Target, the SoxXA-binding protein from Pseudomonadota: MKKYLLLIALAASVAGCAGGPSKDEEYDNLLAQAENEIKLAGKAGFLWRDTEKFLADSKEAMAGGDRDKAMKLAKKALKEAQLAQQQARDNASAGPSYSN

Starting nanobody, numbered sequentially along its chain: QVQLAESGGGLVQAGGSLRLSCAASGRTSDIPILGWFRQAPGKERDFVAGIIVGIGITYYADSVKGRFTITRDNYKNTLYLQMDSLKPEDTAVYYCKGTESGPRGRSGSPVWGQGTLVTVSS

This is the structural model for those sequences.
Amino acid sequence: MKKYLLLIALAASVAGCAGGPSKDEEYDNLLAQAENEIKLAGKAGFLWRDTEKFLADSKEAMAGGDRDKAMKLAKKALKEAQLAQQQARDNASAGPSYSN
Amino acid sequence: QVQLAESGGGLVQAGGSLRLSCAASGRTSDIPILGWFRQAPGKERDFVAGIIVGIGITYYADSVKGRFTITRDNYKNTLYLQMDSLKPEDTAVYYCKGTESGPRGRSGSPVWGQGTLVTVSS
């Protein structure tokens, strides 16, 4: 994997006087990370109501060309999924807080 | 409140197939996680398969990968478990589980169905 990435990056560098990863590459990586954290939160049984909406809105913003909004919403989904996993750990140690 | 009702269990020969259904009724709009669990006689309830409703990601226990398929019908609010290549070790009561949204939109309490028995004979 790193060898193919280096070859791709070298070719891109030669062709374009390389900078860092494009916004599109950053977004793809962030999206993959957010989806993985959502999967982990779901496996823990703790996924917040709005997390999937933030991710869906992120994808819509990217398709509409608003990359800054797309990044912001994907980061929000990622952070919520991580917090939901923390909620699962906290509830396992603290016992249920719900009544009735 | 959400109510879950399983159906489709029964007696099947090893190597056979069954399809379980879980019908959700009541306030179904805020259930981001649905899944199947099973409890064999004398054992703890074990995870089988799950789905993240909005993004559609599915995940499986290792013991059932490649044999079981979880799907969902959006219009019917019905979760399915297609069970192929059944083994005697799959004999269990199968439960549908939903995780409701709770206060502030965080995860709330789980909701369970009453279960449906699957018996796989050798």
């Amino acid at each position: 994997m790193k060898k193919y990435l280096l070859l791709i990056a070298l070719a891109a560098s030669v062709a374009g006087c390389a900078g860092g990863p494009s916004k599109d590459e950053e977004y793809d990586n962030l999206l993959a990370q957010a989806e993985n954290e959502i999967k982990l939160a779901g496996k823990a049984g703790f996924l917040w109501r709005d997390t999937e909406k933030f991710l869906a809105d992120s994808k819509e913003a990217m398709a509409g060309g608003d990359r800054d909004k797309a990044m912001k919403l994907a980061k929000k989904a990622l952070k919520e999924a991580q917090l939901a996993q923390q909620q699962a750990r906290d509830n396992a140690s603290a016992g249920p807080s719900y009544s009735n | 409140q959400v109510q879950l009702a399983e159906s489709g269990g029964g007696l099947v020969q090893a190597g056979g197939s069954l399809r379980l259904s879980c019908a959700a009724s009541g306030r179904t709009s805020d259930i981001p996680i649905l899944g199947w669990f099973r409890q064999a006689p004398g054992k703890e309830r074990d995870f089988v398969a799950g789905i993240i409703v909005g993004i559609g990601i599915t995940y499986y226990a290792d013991s059932v990968k490649g044999r079981f398929t979880i799907t969902r019908d959006n219009y019917k609010n019905t979760l399915y478990l297609q069970m192929d290549s059944l083994k005697p070790e799959d004999t269990a009561v199968y439960y549908c589980k939903g995780t409701e949204s709770g206060p502030r939109g965080r995860s709330g309490s789980p909701v369970w169905g009453q279960g449906t028995l699957v018996t796989v004979s050798s």

All structures here were modeled, and every effect on binding is a prediction rather than a measurement.

## Round 1: P32R, I52E and R106Q

Next to the parent sequence, the P32R/I52E/R106Q variant was predicted to bind worse. The binder's Pro32 in CDR1 had rested on target Leu47, and Arg106 in CDR3 on target Trp48. Its Ile52 in CDR2 had lain among target Ile38, Gly42, Leu47 and Glu52. The variant could not be placed reliably, but a glutamate in that largely nonpolar patch, near another glutamate, was a plausible liability. The starting sequence stayed.

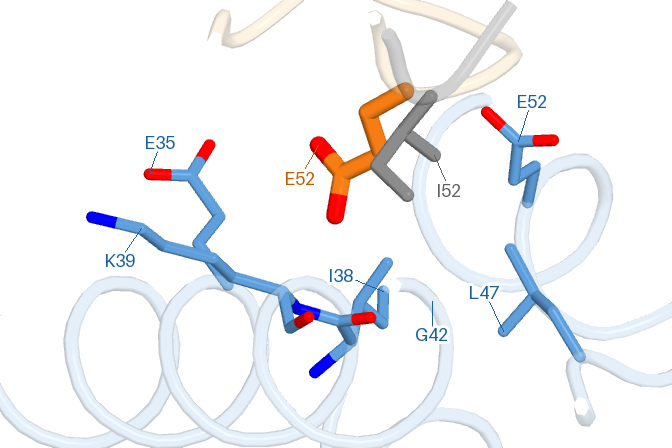
I52E laid onto the parent's pose near target Ile38, Leu47 and Glu52, with the old side chain gray, the new one orange and target residues blue. Dashes in these pictures mark polar contacts in a single prediction; the text counts only contacts that most of the models share.

## Round 2: I57L

Carrying I57L, the binder was expected to bind about as well as the parent sequence. In CDR2, isoleucine had touched Lys39 on a target helix, while leucine also reached Glu35. Binder Phe47 and Tyr59 gained contacts, but Pro32 left target Leu47 and Ser107 lost a hydrogen bond to target Gln87. Gains and losses apparently balanced, and the mutation was not kept.

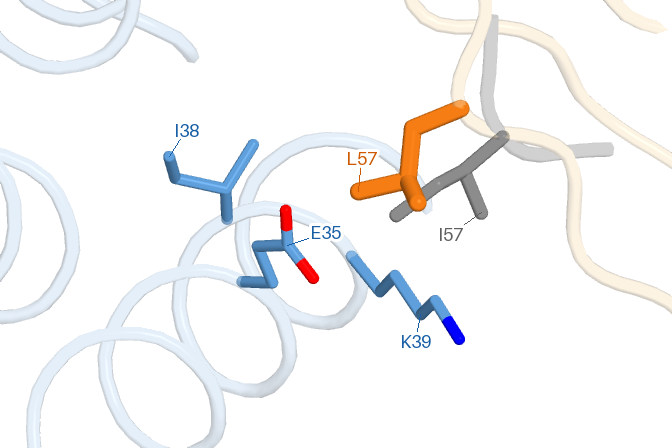
I57L beside target Glu35, Ile38 and Lys39.

## Round 3: D30E and Y59L

By the model's reckoning, the D30E/Y59L variant was a weaker binder than the parent sequence. Binder Asp30 had only grazed target Arg49, whereas Tyr59 had leaned on target Lys43 and hydrogen-bonded to the Gly42 backbone. Leucine offers neither a broad ring nor a hydroxyl, which may have mattered, although the variant's placement was uncertain. Both mutations were dropped.

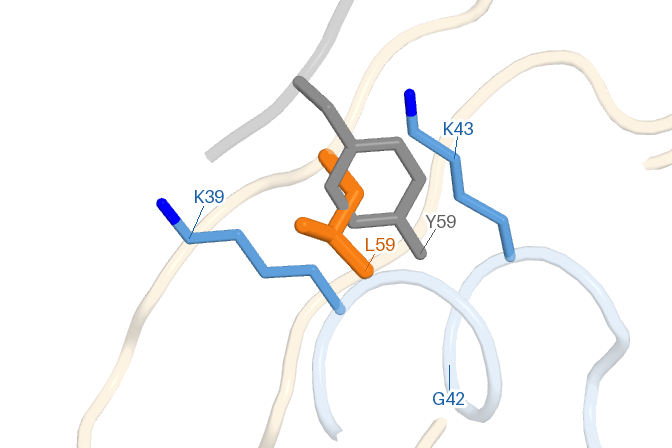
Y59L with target Lys39, Gly42 and Lys43.

## Round 4: D30Y, P32F and I52H

After D30Y, P32F and I52H, modeled binding fell below that of the parent sequence, and no dependable binding geometry emerged. Large rings in CDR1 could have crowded the approach to target Leu47, while histidine put polar atoms where binder Ile52 had met target Ile38 and Leu47. These effects could not be separated, and the parent stayed.

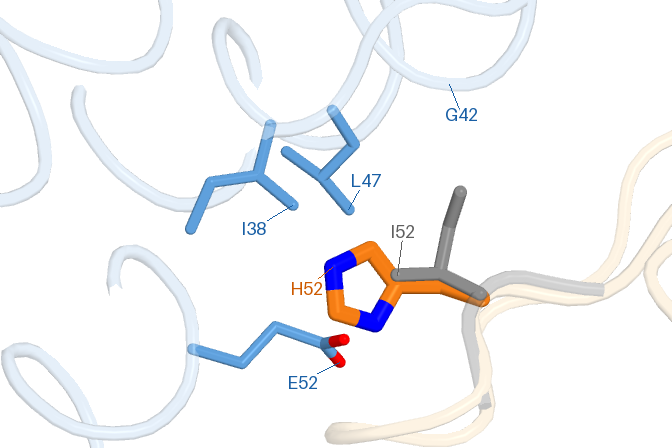
I52H laid onto the parent's pose, near target Ile38, Gly42, Leu47 and Glu52.

## Round 5: I31L, P32Y and R106S

Compared with the parent sequence, the I31L/P32Y/R106S variant was predicted to bind less well and was discarded. Binder Ile31 had made no lasting contact, but Pro32 and Arg106 had covered target Leu47 and Trp48. The new arrangement was unresolved. Proline restrains a loop, and all its replacements so far had been bulkier and more flexible, though each had come with other mutations.

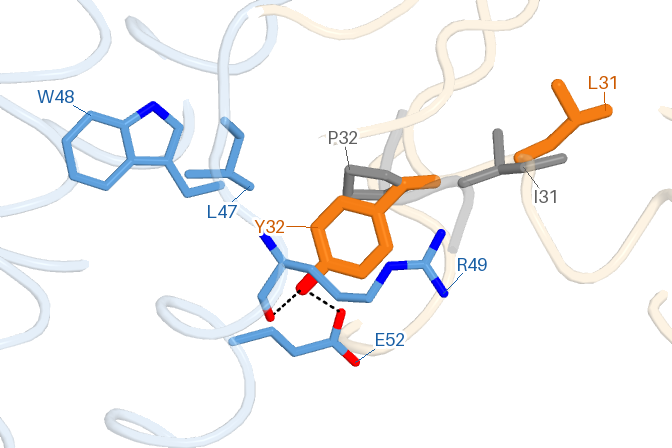
P32Y and I31L near target Leu47, Trp48, Arg49 and Glu52.

## Round 6: G102T and P110T

With G102T and P110T, the binder was expected to bind better than the parent sequence. Neither CDR3 position had held a steady contact, and Thr110 still did not, but Thr102 made a backbone hydrogen bond to target Gln87.

The binder also shifted. Its Ser101 met target Phe46 and paired backbones with Leu47, and its Glu100 formed a salt bridge with target Arg49, while Tyr59 lost its hydrogen bond to target Gly42. Replacing a flexible glycine may have helped order CDR3, although P110T could have contributed indirectly. This variant became the parent sequence.

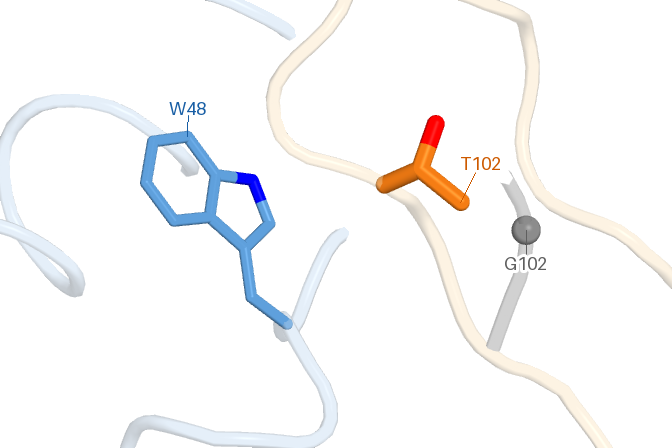
G102T near target Trp48, with the old binder laid onto the new pose.

## Round 7: G54S and I57L

The model rated the G54S/I57L variant a weaker binder than the parent sequence and left its position in doubt. Binder Gly54 had made a backbone hydrogen bond to target Glu52, and Ile57 had touched target Lys39. Since I57L alone had been neutral in the earlier parent, suspicion fell on the serine, perhaps because this turn needed glycine's backbone freedom. Neither mutation was kept.

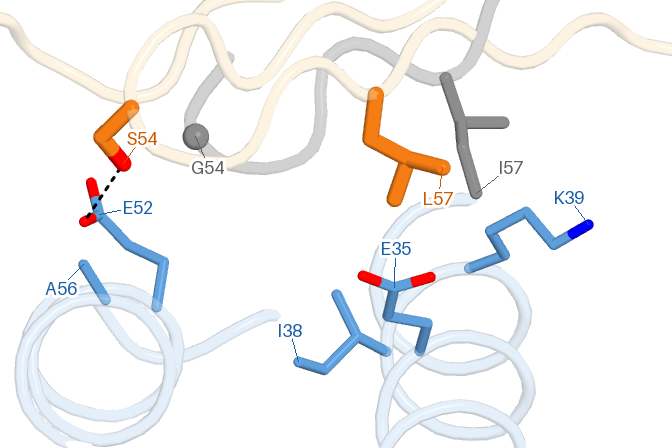
I57L and G54S with target Glu35, Lys39 and Glu52.

## Round 8: G54P and S101I

Predicted binding after G54P and S101I dropped far below that of the parent sequence, so both were discarded. Proline lacks the amide hydrogen that binder Gly54 could donate to target Glu52. Isoleucine lacks the hydroxyl of binder Ser101, which had been hydrogen-bonded to target Gln87 and the Leu47 backbone. Either loss could have been costly, but there was no trustworthy complex to check.

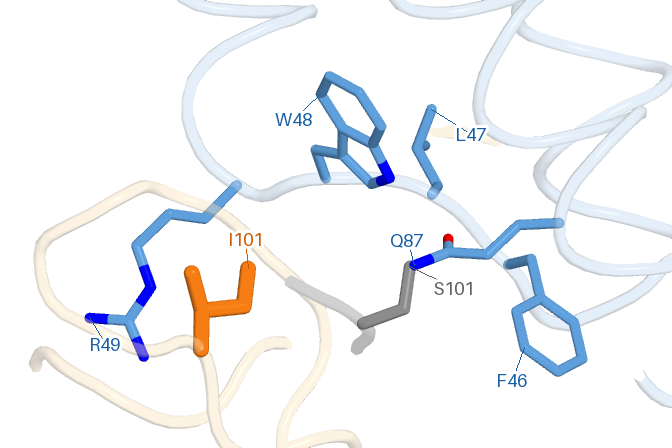
S101I laid onto the parent's pose, near target Phe46, Leu47 and Gln87.

## Round 9: P103D

Set against the parent sequence, the P103D variant was predicted to bind worse and was not kept. Binder Pro103 had lain against target Trp48, while the aspartate variant found no convincing placement. In CDR3 as it then stood, a charged side chain may not have made up for proline's stiffness and nonpolar surface.

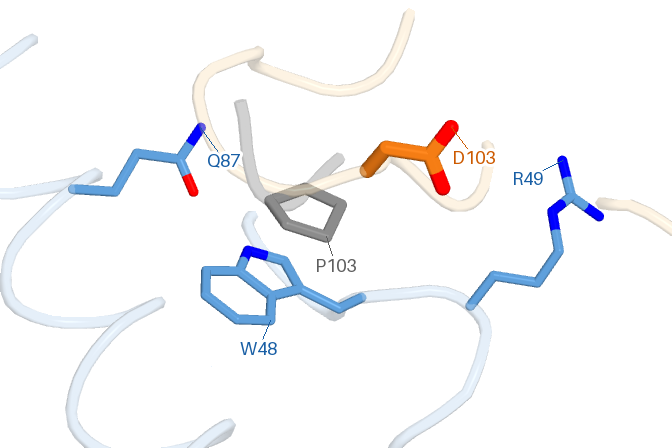
P103D with target Trp48, Arg49 and Gln87.

## Round 10: Y59F and S101T

Bearing Y59F and S101T, the binder was expected to bind more weakly than the parent sequence, which stayed. Phenylalanine preserved the ring that had met target Lys43, and threonine preserved the hydroxyl near target Leu47 and Gln87. Branching at binder position 101, as with isoleucine earlier, might have crowded the backbone pairing, but an uncertain structure left the cause open.

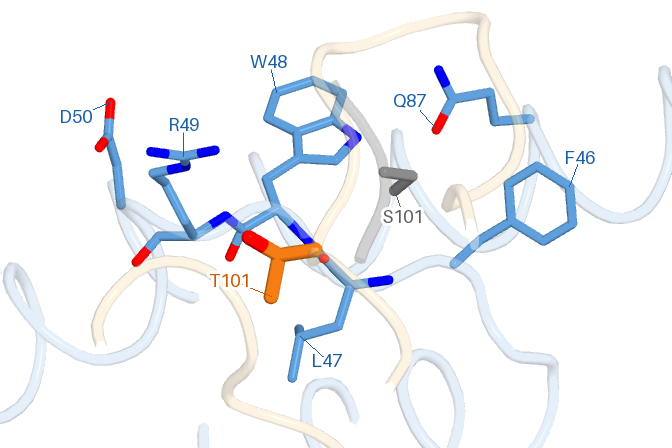
S101T laid onto the parent's pose, near target Phe46, Leu47, Arg49 and Gln87.

## Round 11: P103D, S107I and G108P

In the model, the P103D/S107I/G108P variant was a far stronger binder than the parent sequence and replaced it. Binder Ser107 and Gly108 had only brushed the target; now Ile107 pressed against target Asn91 and Pro108 against Phe46. Binder Asp103 formed a salt bridge with target Arg49, as Glu100 lost its own, and made a backbone hydrogen bond to target Gln87.

P103D alone had lowered predicted binding in the same parent, so the gain required one or both of its companions. Their added nonpolar surface and proline's rigidity may have settled CDR3 into a shape that suited aspartate.

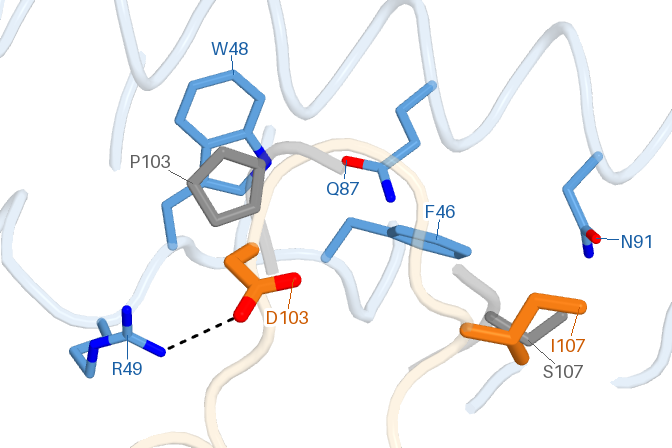
P103D and S107I with target Phe46, Arg49, Gln87 and Asn91.

## Round 12: T102V

With T102V, computed binding fell steeply relative to the parent sequence. Binder Thr102 had by now come to touch target Phe46 and pair backbones with Leu47 and Arg49. Valine kept only the Arg49 bond, and binder Asp103 lost its bond to target Gln87. Valine has nearly threonine's shape, so the hydroxyl probably helped hold the loop in position. Threonine was retained.

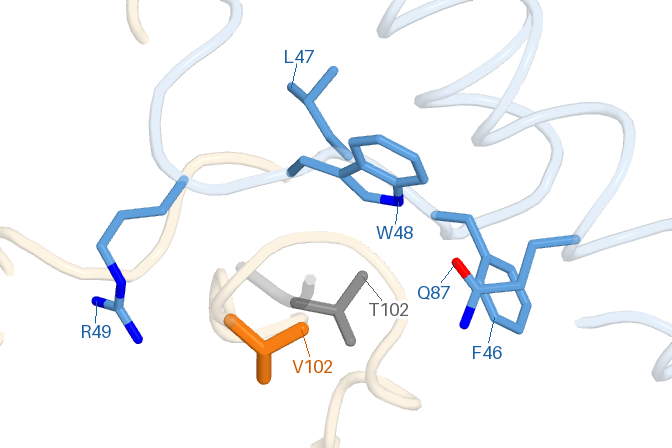
T102V beside target Phe46, Leu47, Arg49 and Gln87.

## Round 13: R104Y and R106K

Beside the parent sequence, the R104Y/R106K variant was predicted to bind far worse and was dropped. Binder Arg104 had touched target Trp48, and tyrosine added Glu80 and Leu83. The backbone hydrogen bond at binder position 106 moved from target Gln87 to Trp48. Meanwhile, binder Thr102 lost its hold on target Phe46 and Leu47, suggesting that the new contacts came at the expense of a more valuable one.

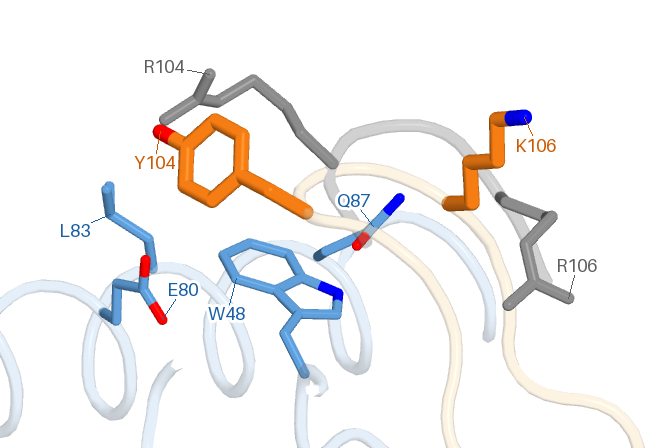
R104Y and R106K with target Trp48, Glu80, Leu83 and Gln87.

## Round 14: R106M and I107L

Carrying R106M and I107L, the binder was expected to perform much like the parent sequence. Methionine kept arginine's backbone hydrogen bond to target Gln87, and leucine kept the Asn91 contact while adding Phe46. Binder position 106 therefore seemed not to need its charge, and 107 accepted another branched nonpolar residue. Without a clear gain, the parent stayed.

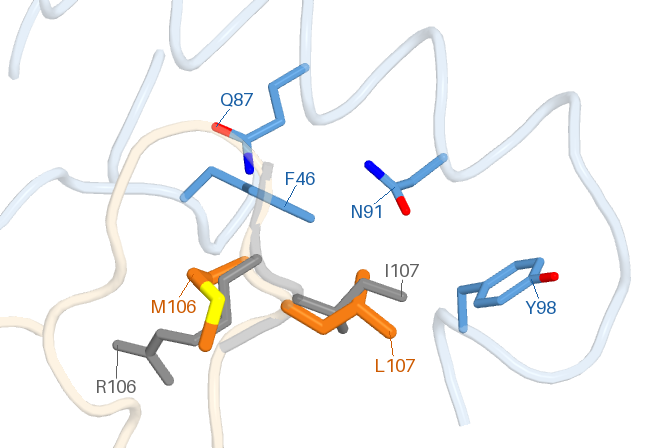
I107L and R106M near target Phe46, Gln87 and Asn91.

## Round 15: D103Y, I107P and T110P

The D103Y/I107P/T110P variant was judged by the model a far weaker binder than the parent sequence and was discarded. Binder Tyr103 kept the backbone bond to target Gln87 but lost the Arg49 salt bridge. Pro107 touched target Tyr98 instead of Asn91, and binder position 110 still made no steady contact. The lost charge, or a loop constrained by extra prolines, could have been responsible.

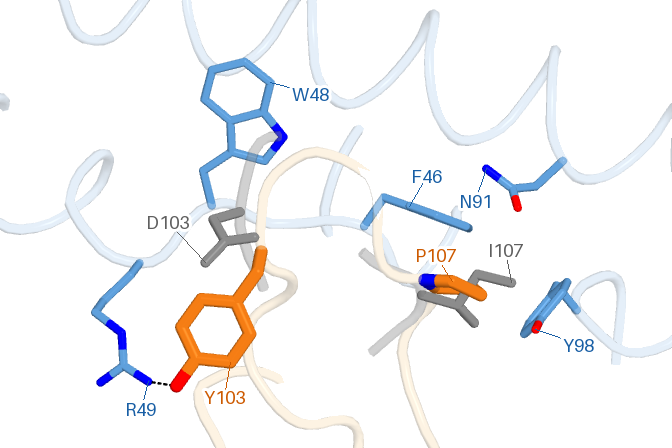
D103Y and I107P with target Trp48, Arg49, Asn91 and Tyr98.

## Round 16: I57L, T58I and P108A

Following I57L, T58I and P108A, predicted binding sank well below that of the parent sequence, and the variant could not be positioned with confidence. Binder Ile57 had touched target Glu35 and Lys39, Thr58 had skimmed Lys39, and Pro108 had rested on Phe46. Alanine would offer less surface and restraint than proline, a plausible cause, though the CDR2 mutations could not be cleared. None was kept.

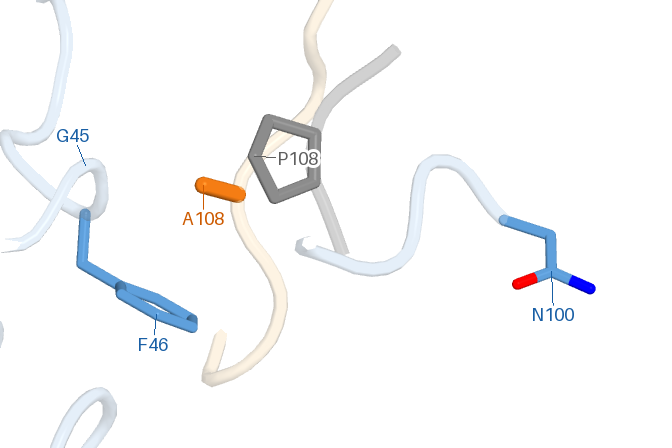
P108A near target Gly45, Phe46 and Asn100.

## Round 17: I33F

Relative to the parent sequence, the I33F variant was predicted to bind worse. In CDR1, Ile33 had fitted against target Gly42, Gly45 and Leu47, where a helix gives way to a loop. Phenylalanine kept Gly42 but traded the others for Lys43, and binder Thr102 again lost target Phe46 and Leu47. The ring was probably too bulky for this spot, and isoleucine stayed.

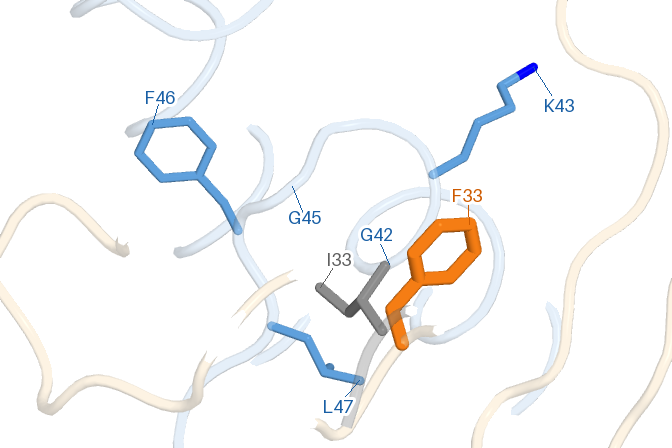
I33F with target Gly42, Lys43, Gly45 and Leu47.

## Round 18: I55L

With I55L, the binder was expected to bind better than the parent sequence. This CDR2 residue kept its contacts with target Ile38 and Glu52, including the backbone hydrogen bond to Glu52, and now also reached the target's own Leu55. Leucine branches farther from the backbone than isoleucine, which likely let it extend the nonpolar contact. The mutation was kept.

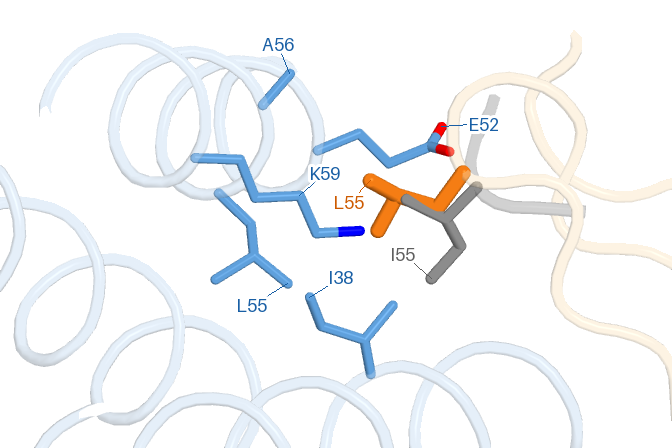
I55L with target Ile38, Glu52 and Leu55.

## What the predictions favor

The best design combined I55L, G102T, P103D, S107I, G108P and P110T. It had a confidently modeled interface and was predicted to bind far better than the starting nanobody.

Final sequence: QVQLAESGGGLVQAGGSLRLSCAASGRTSDIPILGWFRQAPGKERDFVAGIIVGLGITYYADSVKGRFTITRDNYKNTLYLQMDSLKPEDTAVYYCKGTESTDRGRIPSTVWGQGTLVTVSS

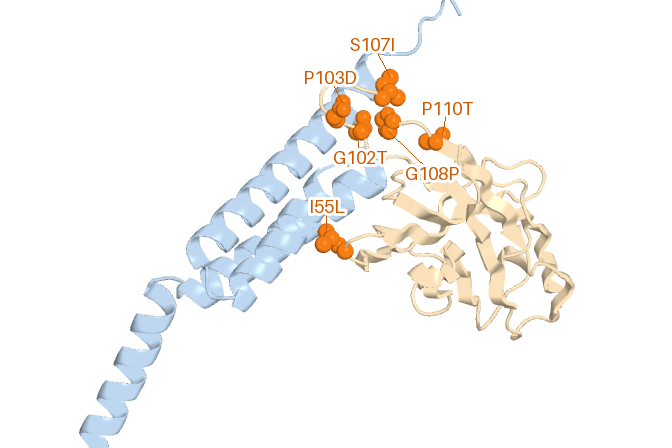
The final complex, with the target pale blue, the binder pale orange and side chains that differ from the start as orange spheres.

On the target's helices, the predictions favor aliphatic binder residues: Ile52 and Leu55 against target Ile38, and isoleucine or leucine at 57 against Glu35 and Lys39. Binder Gly54 and Leu55 offer backbone hydrogen bonds to target Glu52, while Tyr59 covers target Lys39 and Lys43.

Along the target loop from Gly45 to Arg49, they favor compact Pro32 and Ile33 in CDR1, a small Ser101, and above all Thr102, paired with the Leu47 and Arg49 backbone. Binder Arg104 covers target Trp48, Pro108 covers Phe46, and a branched nonpolar residue at 107 meets Asn91. Binder Asp103 was favored only alongside Ile107 and Pro108; in the final model it kept its backbone bond to target Gln87, but the salt bridge was not evident.

The clearest things to avoid are an aromatic ring at binder position 33 and loss of the hydroxyl at 102. Combined mutations also argue, less directly, against bulk at 32, polarity at 52, replacing Gly54 and branching at 101. Extra contacts were not predicted to pay when they came with a loosening of Thr102 from the target loop.